Student: The target is a bacterial ferredoxin: MSHVITEKCLGEQYAACVDVCPVECIHPTPYQDQPFMIIDPDVCIDCGVCLPECPVGAIVGSVDEAADYAKINQELTEASKKWEEENGKITPRPPNDPPRRPGNVLVK

The starting binder is this nanobody: EVKLVESGGGLVQPGGSLRLSCAASGRTSSIDILGWYRQTPGKQRDLVAGILPYGRLAYGDSVKGRFTISRDNTKNTVYLQMNSLKPEDTAVYYCAAITYDEVLRKYVMYWGQGTQVTVSS

The two are predicted to dock like this:
Amino acid sequence: MSHVITEKCLGEQYAACVDVCPVECIHPTPYQDQPFMIIDPDVCIDCGVCLPECPVGAIVGSVDEAADYAKINQELTEASKKWEEENGKITPRPPNDPPRRPGNVLVK
Amino acid sequence: EVKLVESGGGLVQPGGSLRLSCAASGRTSSIDILGWYRQTPGKQRDLVAGILPYGRLAYGDSVKGRFTISRDNTKNTVYLQMNSLKPEDTAVYYCAAITYDEVLRKYVMYWGQGTQVTVSS
Repeated sequence: MSHVITEKCLGEQYAACVDVCPVECIHPTPYQDQPFMIIDPDVCIDCGVCLPECPVGAIVGSVDEAADYAKINQELTEASKKWEEENGKITPRPPNDPPRRPGNVLVK
Repeated sequence: EVKLVESGGGLVQPGGSLRLSCAASGRTSSIDILGWYRQTPGKQRDLVAGILPYGRLAYGDSVKGRFTISRDNTKNTVYLQMNSLKPEDTAVYYCAAITYDEVLRKYVMYWGQGTQVTVSS
């Protein structure tokens, strides 16, 4: 089981979750030509510390809550690691930065 | 190996307070994260509060402002102060430690046995 980054992250990529992950399983990657983040389900230990850190509430605690995005996180994992090797670490957005995706609101 | 022992659970009325304690023993120097989780029947364990590296604190959204996590490093003890308790806080509360296992070269989680908190009039 793992935590899952959902559609609410698409176009946002706040990346506050990266700094708190003890196993470093969260990686940036484009998806649908927009900024996105994924959680590597093979490395995630399901500790949940990333969930409250997302300013738009994009992280859910189980595959059952977002099965479509759980599959997307898994499928994009290897590509995201290659993308990060080629592009380097991203700079997190300020957590109070206004959301860009229609319908998103700050939850922190 | 890390051993965790929870205490302090019980029955309390809505609006009341409880303080949970978790005593850690064993290879405690390898612990990176100490935290409290809770589980209701039929659901996964959810993070309630955690102490991350460099003293950073994490709280679940439903408990922010009501619960406070703290630790006493001289006793290897983590506390969860729970105020303004609601019936929705009823759960088994587990202490957990995230450690790096050098033999496996992986992070692992250790769990306590859990302590029941019941919020009911």

Tutor: The structures here are modelled, so every effect on binding is a prediction, not a measurement.

Student: Numbering sequentially along each chain, the first trial puts proline in place of the binder's Arg56, a CDR2 residue that rests on the target's Val20 and forms a salt bridge with its Glu53. I need something at least as good as the start, our baseline. Does this clear that bar?

Tutor: No, it is predicted to fall far short. The variant has no reliable modelled pose, so its contacts are unknown. Proline restricts the backbone and may distort the loop.

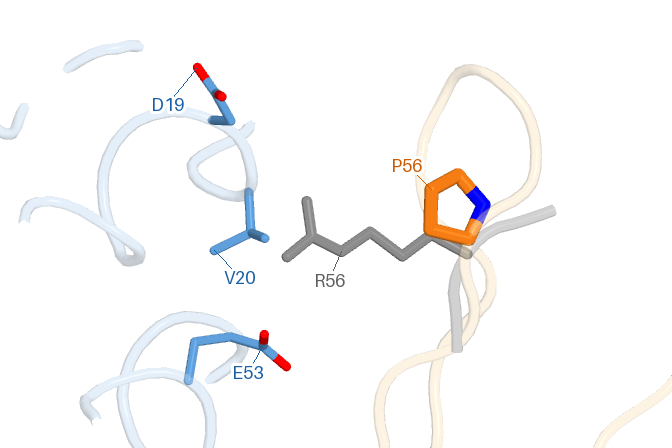
Proline (orange) in place of the binder's Arg56 (gray), with target residues Asp19, Val20 and Glu53 in blue. Here and below, any dashes link polar atoms that lie close in one sampled model; some don't hold up in repeat predictions, and the text doesn't count them.

Student: My colleague thinks serine in place of that same Arg56 also binds more poorly than the baseline. Is that true?

Tutor: Yes, the prediction agrees. Serine makes no lasting contact with the target. The binder's Ile33 and Tyr107 also lose the target's Pro22, and binder Ile98 loses target Cys47, which suggests a wider loosening of the interface.

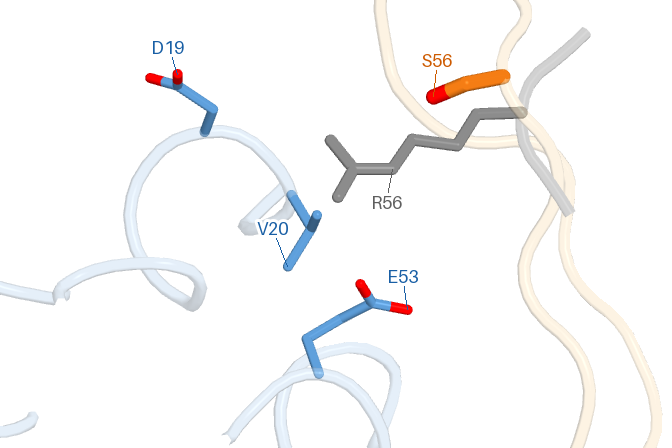
Serine in place of the binder's Arg56, with target Asp19, Val20 and Glu53.

Student: In CDR3, Tyr107 lies against the target's Pro22 and Val23. Tell me if lysine in place of Tyr107 compromises binding.

Tutor: It doesn't; predicted binding strengthens. Lysine keeps the contact with target Val23 and forms a hydrogen bond to the backbone of Pro22. Its long, flexible chain probably helps its amino group reach that carbonyl. Lys107 joins the baseline.

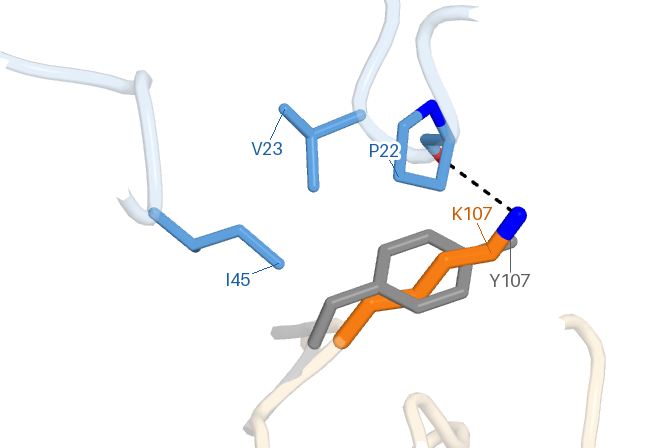
Lysine in place of the binder's Tyr107, with target Pro22, Val23 and Ile45.

Student: Ala58 in CDR2 only grazes the target's Glu53. Suppose I say arginine in place of Ala58 would impair recognition. True?

Tutor: True, modelled recognition is badly impaired. Arg58 lies against target Glu53 and makes a salt bridge with it, but the binder's Arg56 leaves target Glu53 and Val20 to pair with Asp19. The two arginines may crowd and repel each other, outweighing the new bridge.

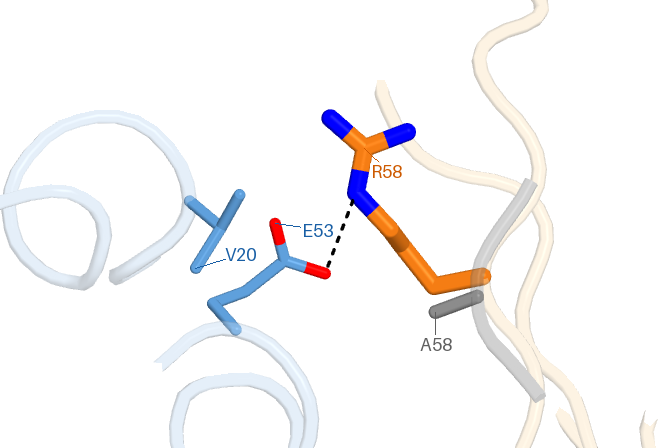
Arginine in place of the binder's Ala58, with target Val20 and Glu53.

Student: Asp32 in CDR1 just brushes the target's Pro22. In what direction, if any, would leucine in place of Asp32 move binding?

Tutor: Downward, by the prediction. Leucine finds no stable partner on the target. The contacts explain little here, though a greasy side chain left in water may be a liability.

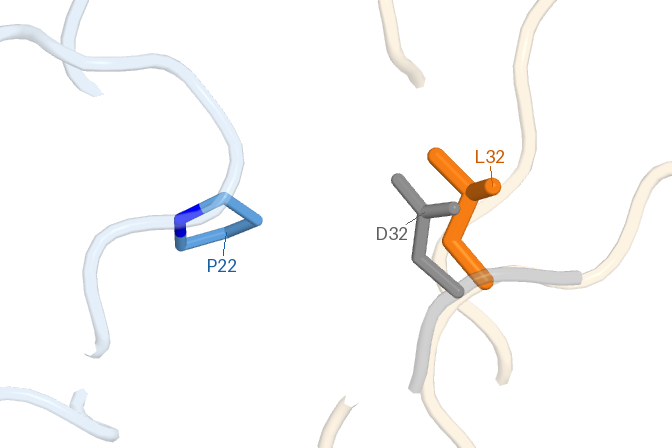
Leucine in place of the binder's Asp32, with target Pro22.

Student: The binder's Lys107 hydrogen-bonds to the target's Pro22 backbone and touches its Val23. Can asparagine in place of Lys107 out-bind the baseline?

Tutor: No, its computed binding falls far short. Asparagine keeps the hydrogen bond but loses target Val23. The bond alone seems insufficient, and lysine's length or charge may matter too.

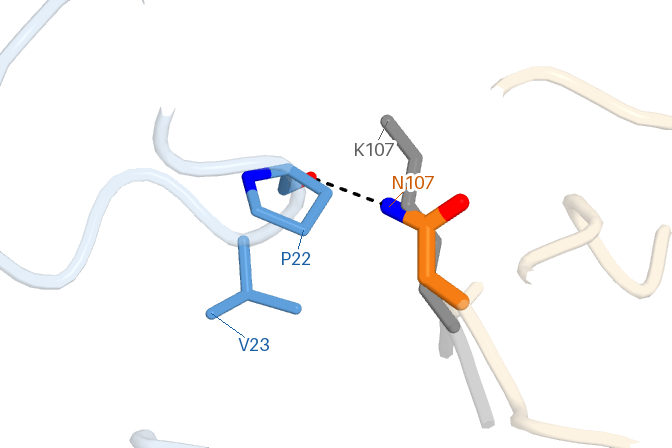
Asparagine in place of the binder's Lys107, with target Pro22 and Val23.

Student: Thr99 in CDR3 has no consistent contact with the target. Is alanine in place of Thr99 at least as good as the baseline?

Tutor: Yes, and it is predicted to surpass it. Alanine has no consistent contact either, so the contacts don't explain the gain. An effect on the loop's shape is one possibility. Ala99 is carried forward with Lys107.

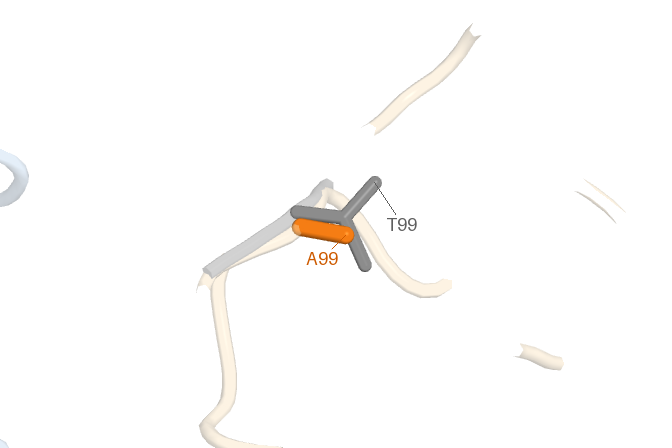
Alanine in place of the binder's Thr99, with no target residue close enough to be drawn.

Student: Back to the binder's Arg56, which meets target Val20 and Glu53. My colleague expects tyrosine in place of Arg56 to weaken binding. Your opinion?

Tutor: The prediction sides with your colleague. Tyrosine holds on to neither target residue. Its bulky ring may fit poorly here, offering nothing in return for the lost contacts.

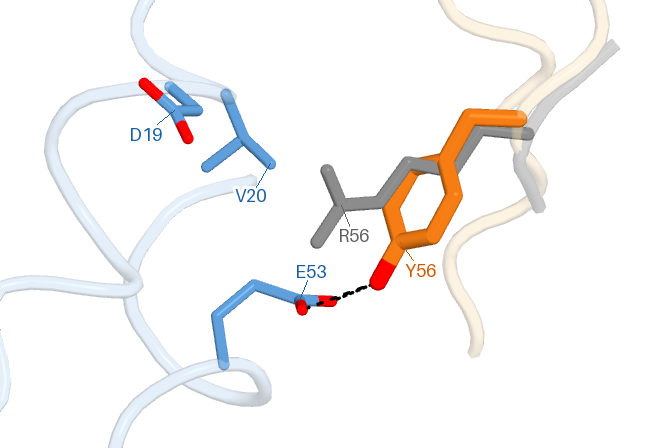
Tyrosine in place of the binder's Arg56, with target Asp19, Val20 and Glu53.

Student: Ile98 in CDR3 nestles against the target's Pro22, Ile45 and Cys47. Does leucine in place of Ile98 compromise binding?

Tutor: Yes, predicted binding suffers. Leucine keeps target Pro22 and Ile45 but loses Cys47, while the binder's Leu52 picks up target Val49. Leucine and isoleucine are similarly hydrophobic and equal in size, so the likely issue is where the side chain branches.

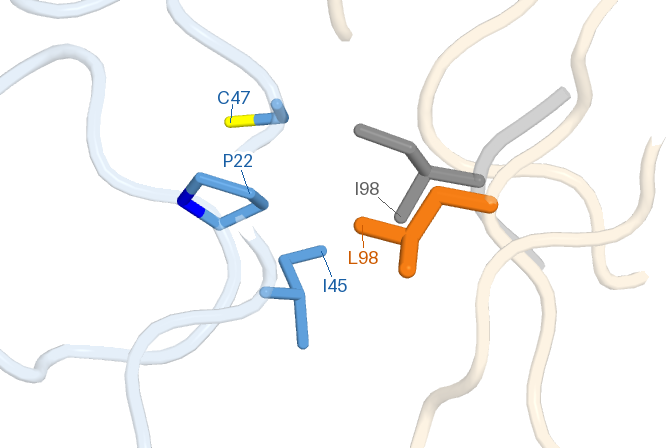
Leucine in place of the binder's Ile98, with target Pro22, Ile45 and Cys47.

Student: Ile33 in CDR1 sits on the target's Pro22. True or false: arginine in place of Ile33 would impair recognition.

Tutor: True, and the predicted loss is large. Arginine still touches target Pro22 and adds a hydrogen bond to the Val20 backbone. Binder Leu52 gains target Val49, but binder Arg56 loses target Val20. Fitting a long, charged side chain against this nonpolar patch probably costs more than the bond repays.

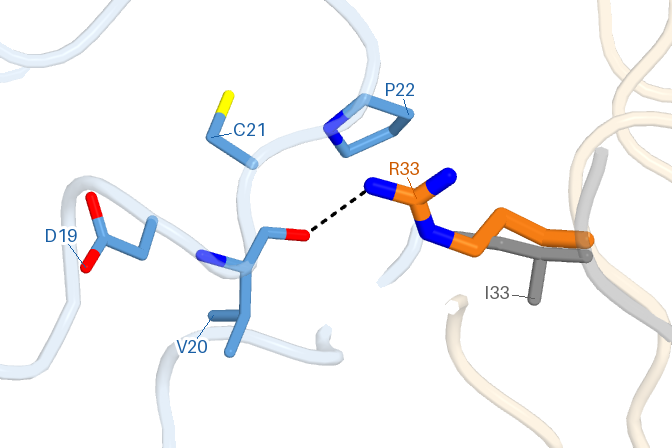
Arginine in place of the binder's Ile33, with target Asp19, Val20, Cys21 and Pro22.

Student: Which way, if any, would binding move with valine in place of the binder's Ala58, which scarcely reaches target Glu53?

Tutor: Upward, in the prediction. Valine settles against that glutamate, and the binder's Arg56 keeps its contacts. A modest increase in size seems to fill the space without the disruption arginine brings. The baseline now carries Val58, Ala99 and Lys107.

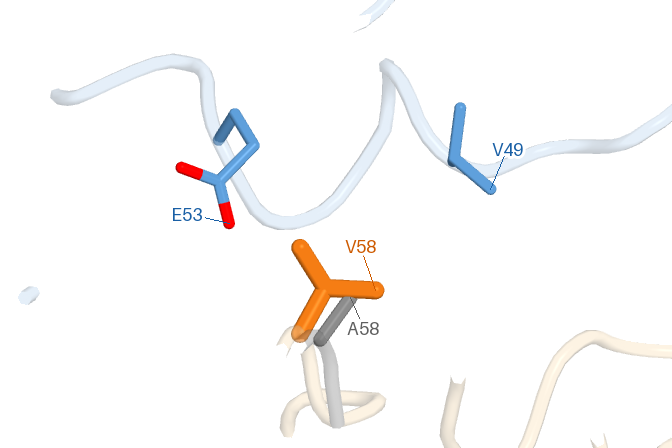
Valine in place of the binder's Ala58, with target Val49 and Glu53.

Student: Can valine in place of Ile98, the binder residue touching target Pro22, Ile45 and Cys47, out-bind this baseline?

Tutor: No, they tie in predicted binding, and Ile98 stays. Like leucine, valine keeps target Pro22 and Ile45 and loses Cys47, so that loss alone cannot explain leucine's result. Here the binder's Ile33, Leu52 and Val58 all gain contact with target Val49, which may compensate. Valine also branches next to the backbone, as isoleucine does, and that shape may suit the site.

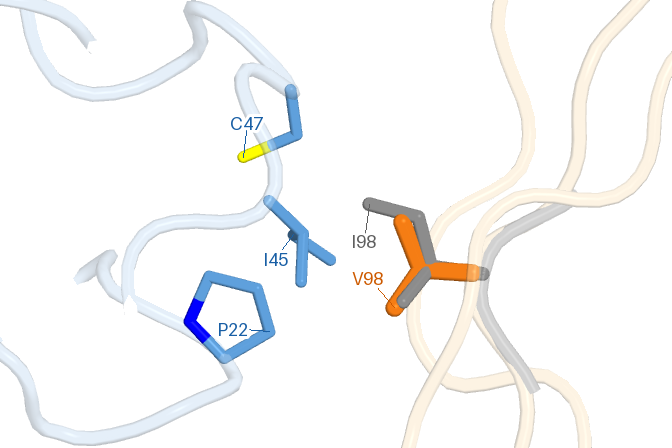
Valine in place of the binder's Ile98, with target Pro22, Ile45 and Cys47.

Student: In the current baseline, Lys107's only steady contact is its hydrogen bond to the target's Pro22 backbone. Does tyrosine in place of Lys107, restoring the starting residue, at least match the baseline?

Tutor: No, it is expected to fall short. Tyrosine touches target Val23 but lacks the hydrogen bond, and binder Met109 loses target Ile45. Lysine is thus favored over tyrosine in both backgrounds, plausibly because it combines reach with a charged hydrogen-bond donor.

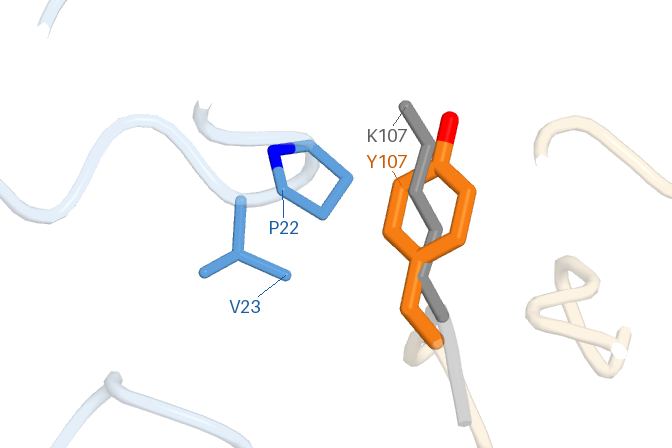
Tyrosine in place of the binder's Lys107, with target Pro22 and Val23.

Student: Leu34 in CDR1 makes no lasting target contact. My colleague suspects isoleucine in place of Leu34 binds more poorly. Is that so?

Tutor: No, computed binding is comparable. Isoleucine doesn't engage the target either, and although binder Arg56 slips off target Val20, this conservative substitution seems tolerated. The baseline keeps Leu34.

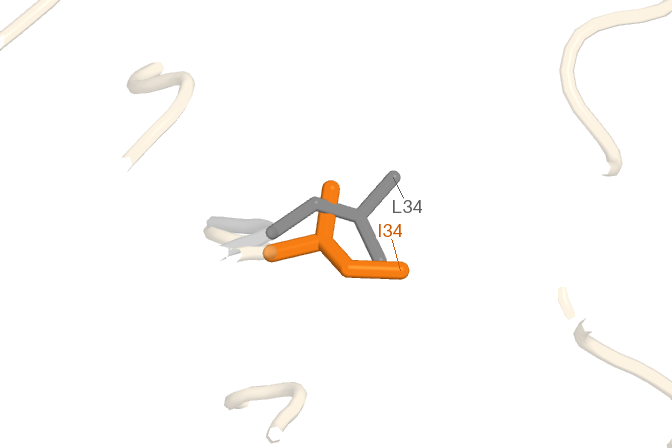
Isoleucine in place of the binder's Leu34, with no target residue near enough to show.

Student: Tell me if binding is compromised by histidine in place of the binder's Arg56, which still leans on target Val20 and pairs with Glu53.

Tutor: No, predicted binding is intact, though Arg56 stays in the baseline. Histidine has no steady hold on the target, so the salt bridge appears dispensable, at least in this baseline. The contacts don't explain why histidine fares differently from serine and tyrosine. Those trials lack the binder's Val58, which might cushion the loss, but no trial isolates that.

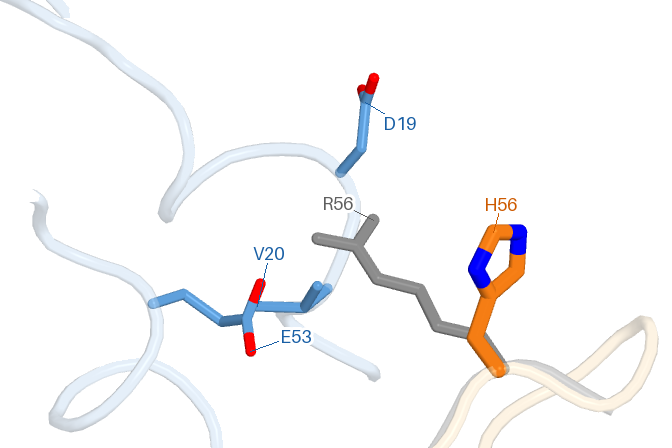
Histidine in place of the binder's Arg56, with target Asp19, Val20 and Glu53.

Student: Val103 in CDR3 has no regular partner on the target. Consider the claim that serine in place of Val103 would impair recognition. True?

Tutor: Not true; modelled recognition stays steady. Serine finds no partner either, and binder Met109 loses target Ile45 at no evident cost. This position probably contributes little to the interface. Val103 remains.

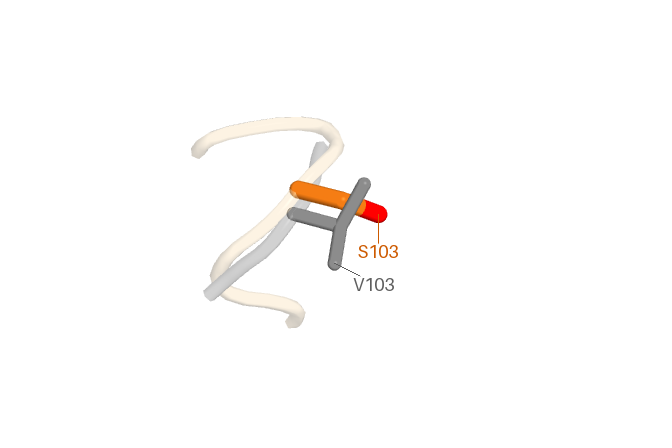
Serine in place of the binder's Val103, with no target residue within drawing distance.

Student: Met109 in CDR3 lies against the target's Ile45 and Cys47. In what direction, if any, would arginine in place of Met109 move binding?

Tutor: Sharply downward, by the prediction. Arginine forms a hydrogen bond to the backbone of target Asp46 but gives up both of methionine's contacts. A polar bond is probably a poor trade for covering that hydrophobic surface.

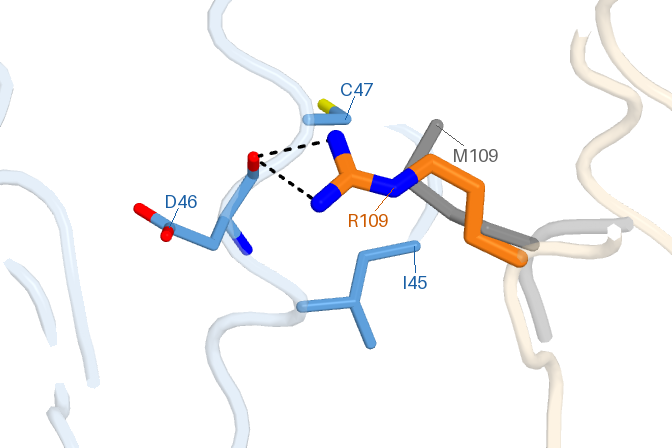
Arginine in place of the binder's Met109, with target Ile45, Asp46 and Cys47.

Student: Which design comes out best overall?

Tutor: The one with valine in place of Ala58, alanine in place of Thr99 and lysine in place of Tyr107. It is predicted to bind far better than the start, and its interface is modelled with confidence.

Its sequence is: EVKLVESGGGLVQPGGSLRLSCAASGRTSSIDILGWYRQTPGKQRDLVAGILPYGRLVYGDSVKGRFTISRDNTKNTVYLQMNSLKPEDTAVYYCAAIAYDEVLRKKVMYWGQGTQVTVSS

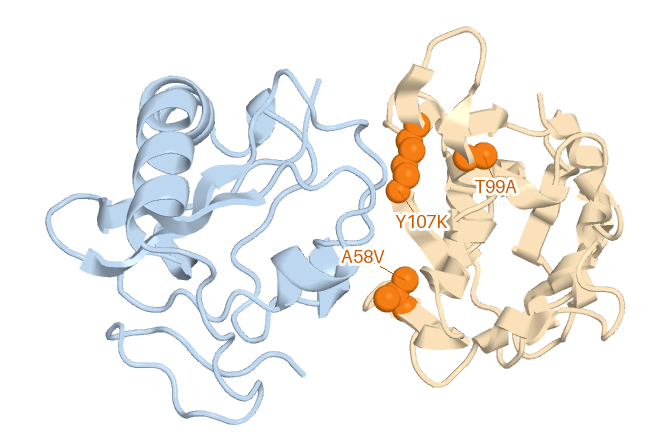
The whole final complex, with the target in pale blue, the binder in pale orange and the side chains that differ from the start as orange spheres.

Student: So what does this target want from a binder?

Tutor: The predictions favor hydrophobic side chains over the target's loops. The binder's Ile33 and Ile98 cover target Pro22, while its Ile98 and Met109 cover target Ile45 and Cys47. Position 98 does best with isoleucine or valine. Other contacts come from binder residues that no trial varies: framework Tyr37 touches target Cys47 and hydrogen-bonds to its backbone, framework Leu47 meets target Gly48, Val49 and Pro52, and Leu52 in CDR2 meets target Val20.

Around that core, the predictions favor lysine at binder position 107 to reach the target's Pro22 backbone, a compact valine at 58 against target Glu53, and alanine at 99, for reasons the contacts leave open. Position 56 takes arginine, which pairs with target Glu53, or histidine.

They disfavor proline, serine or tyrosine at 56, asparagine or tyrosine at 107, and leucine at 32 or 98. They also weigh heavily against arginine at 33, 58 or 109, where each new polar bond comes with the loss of existing packing.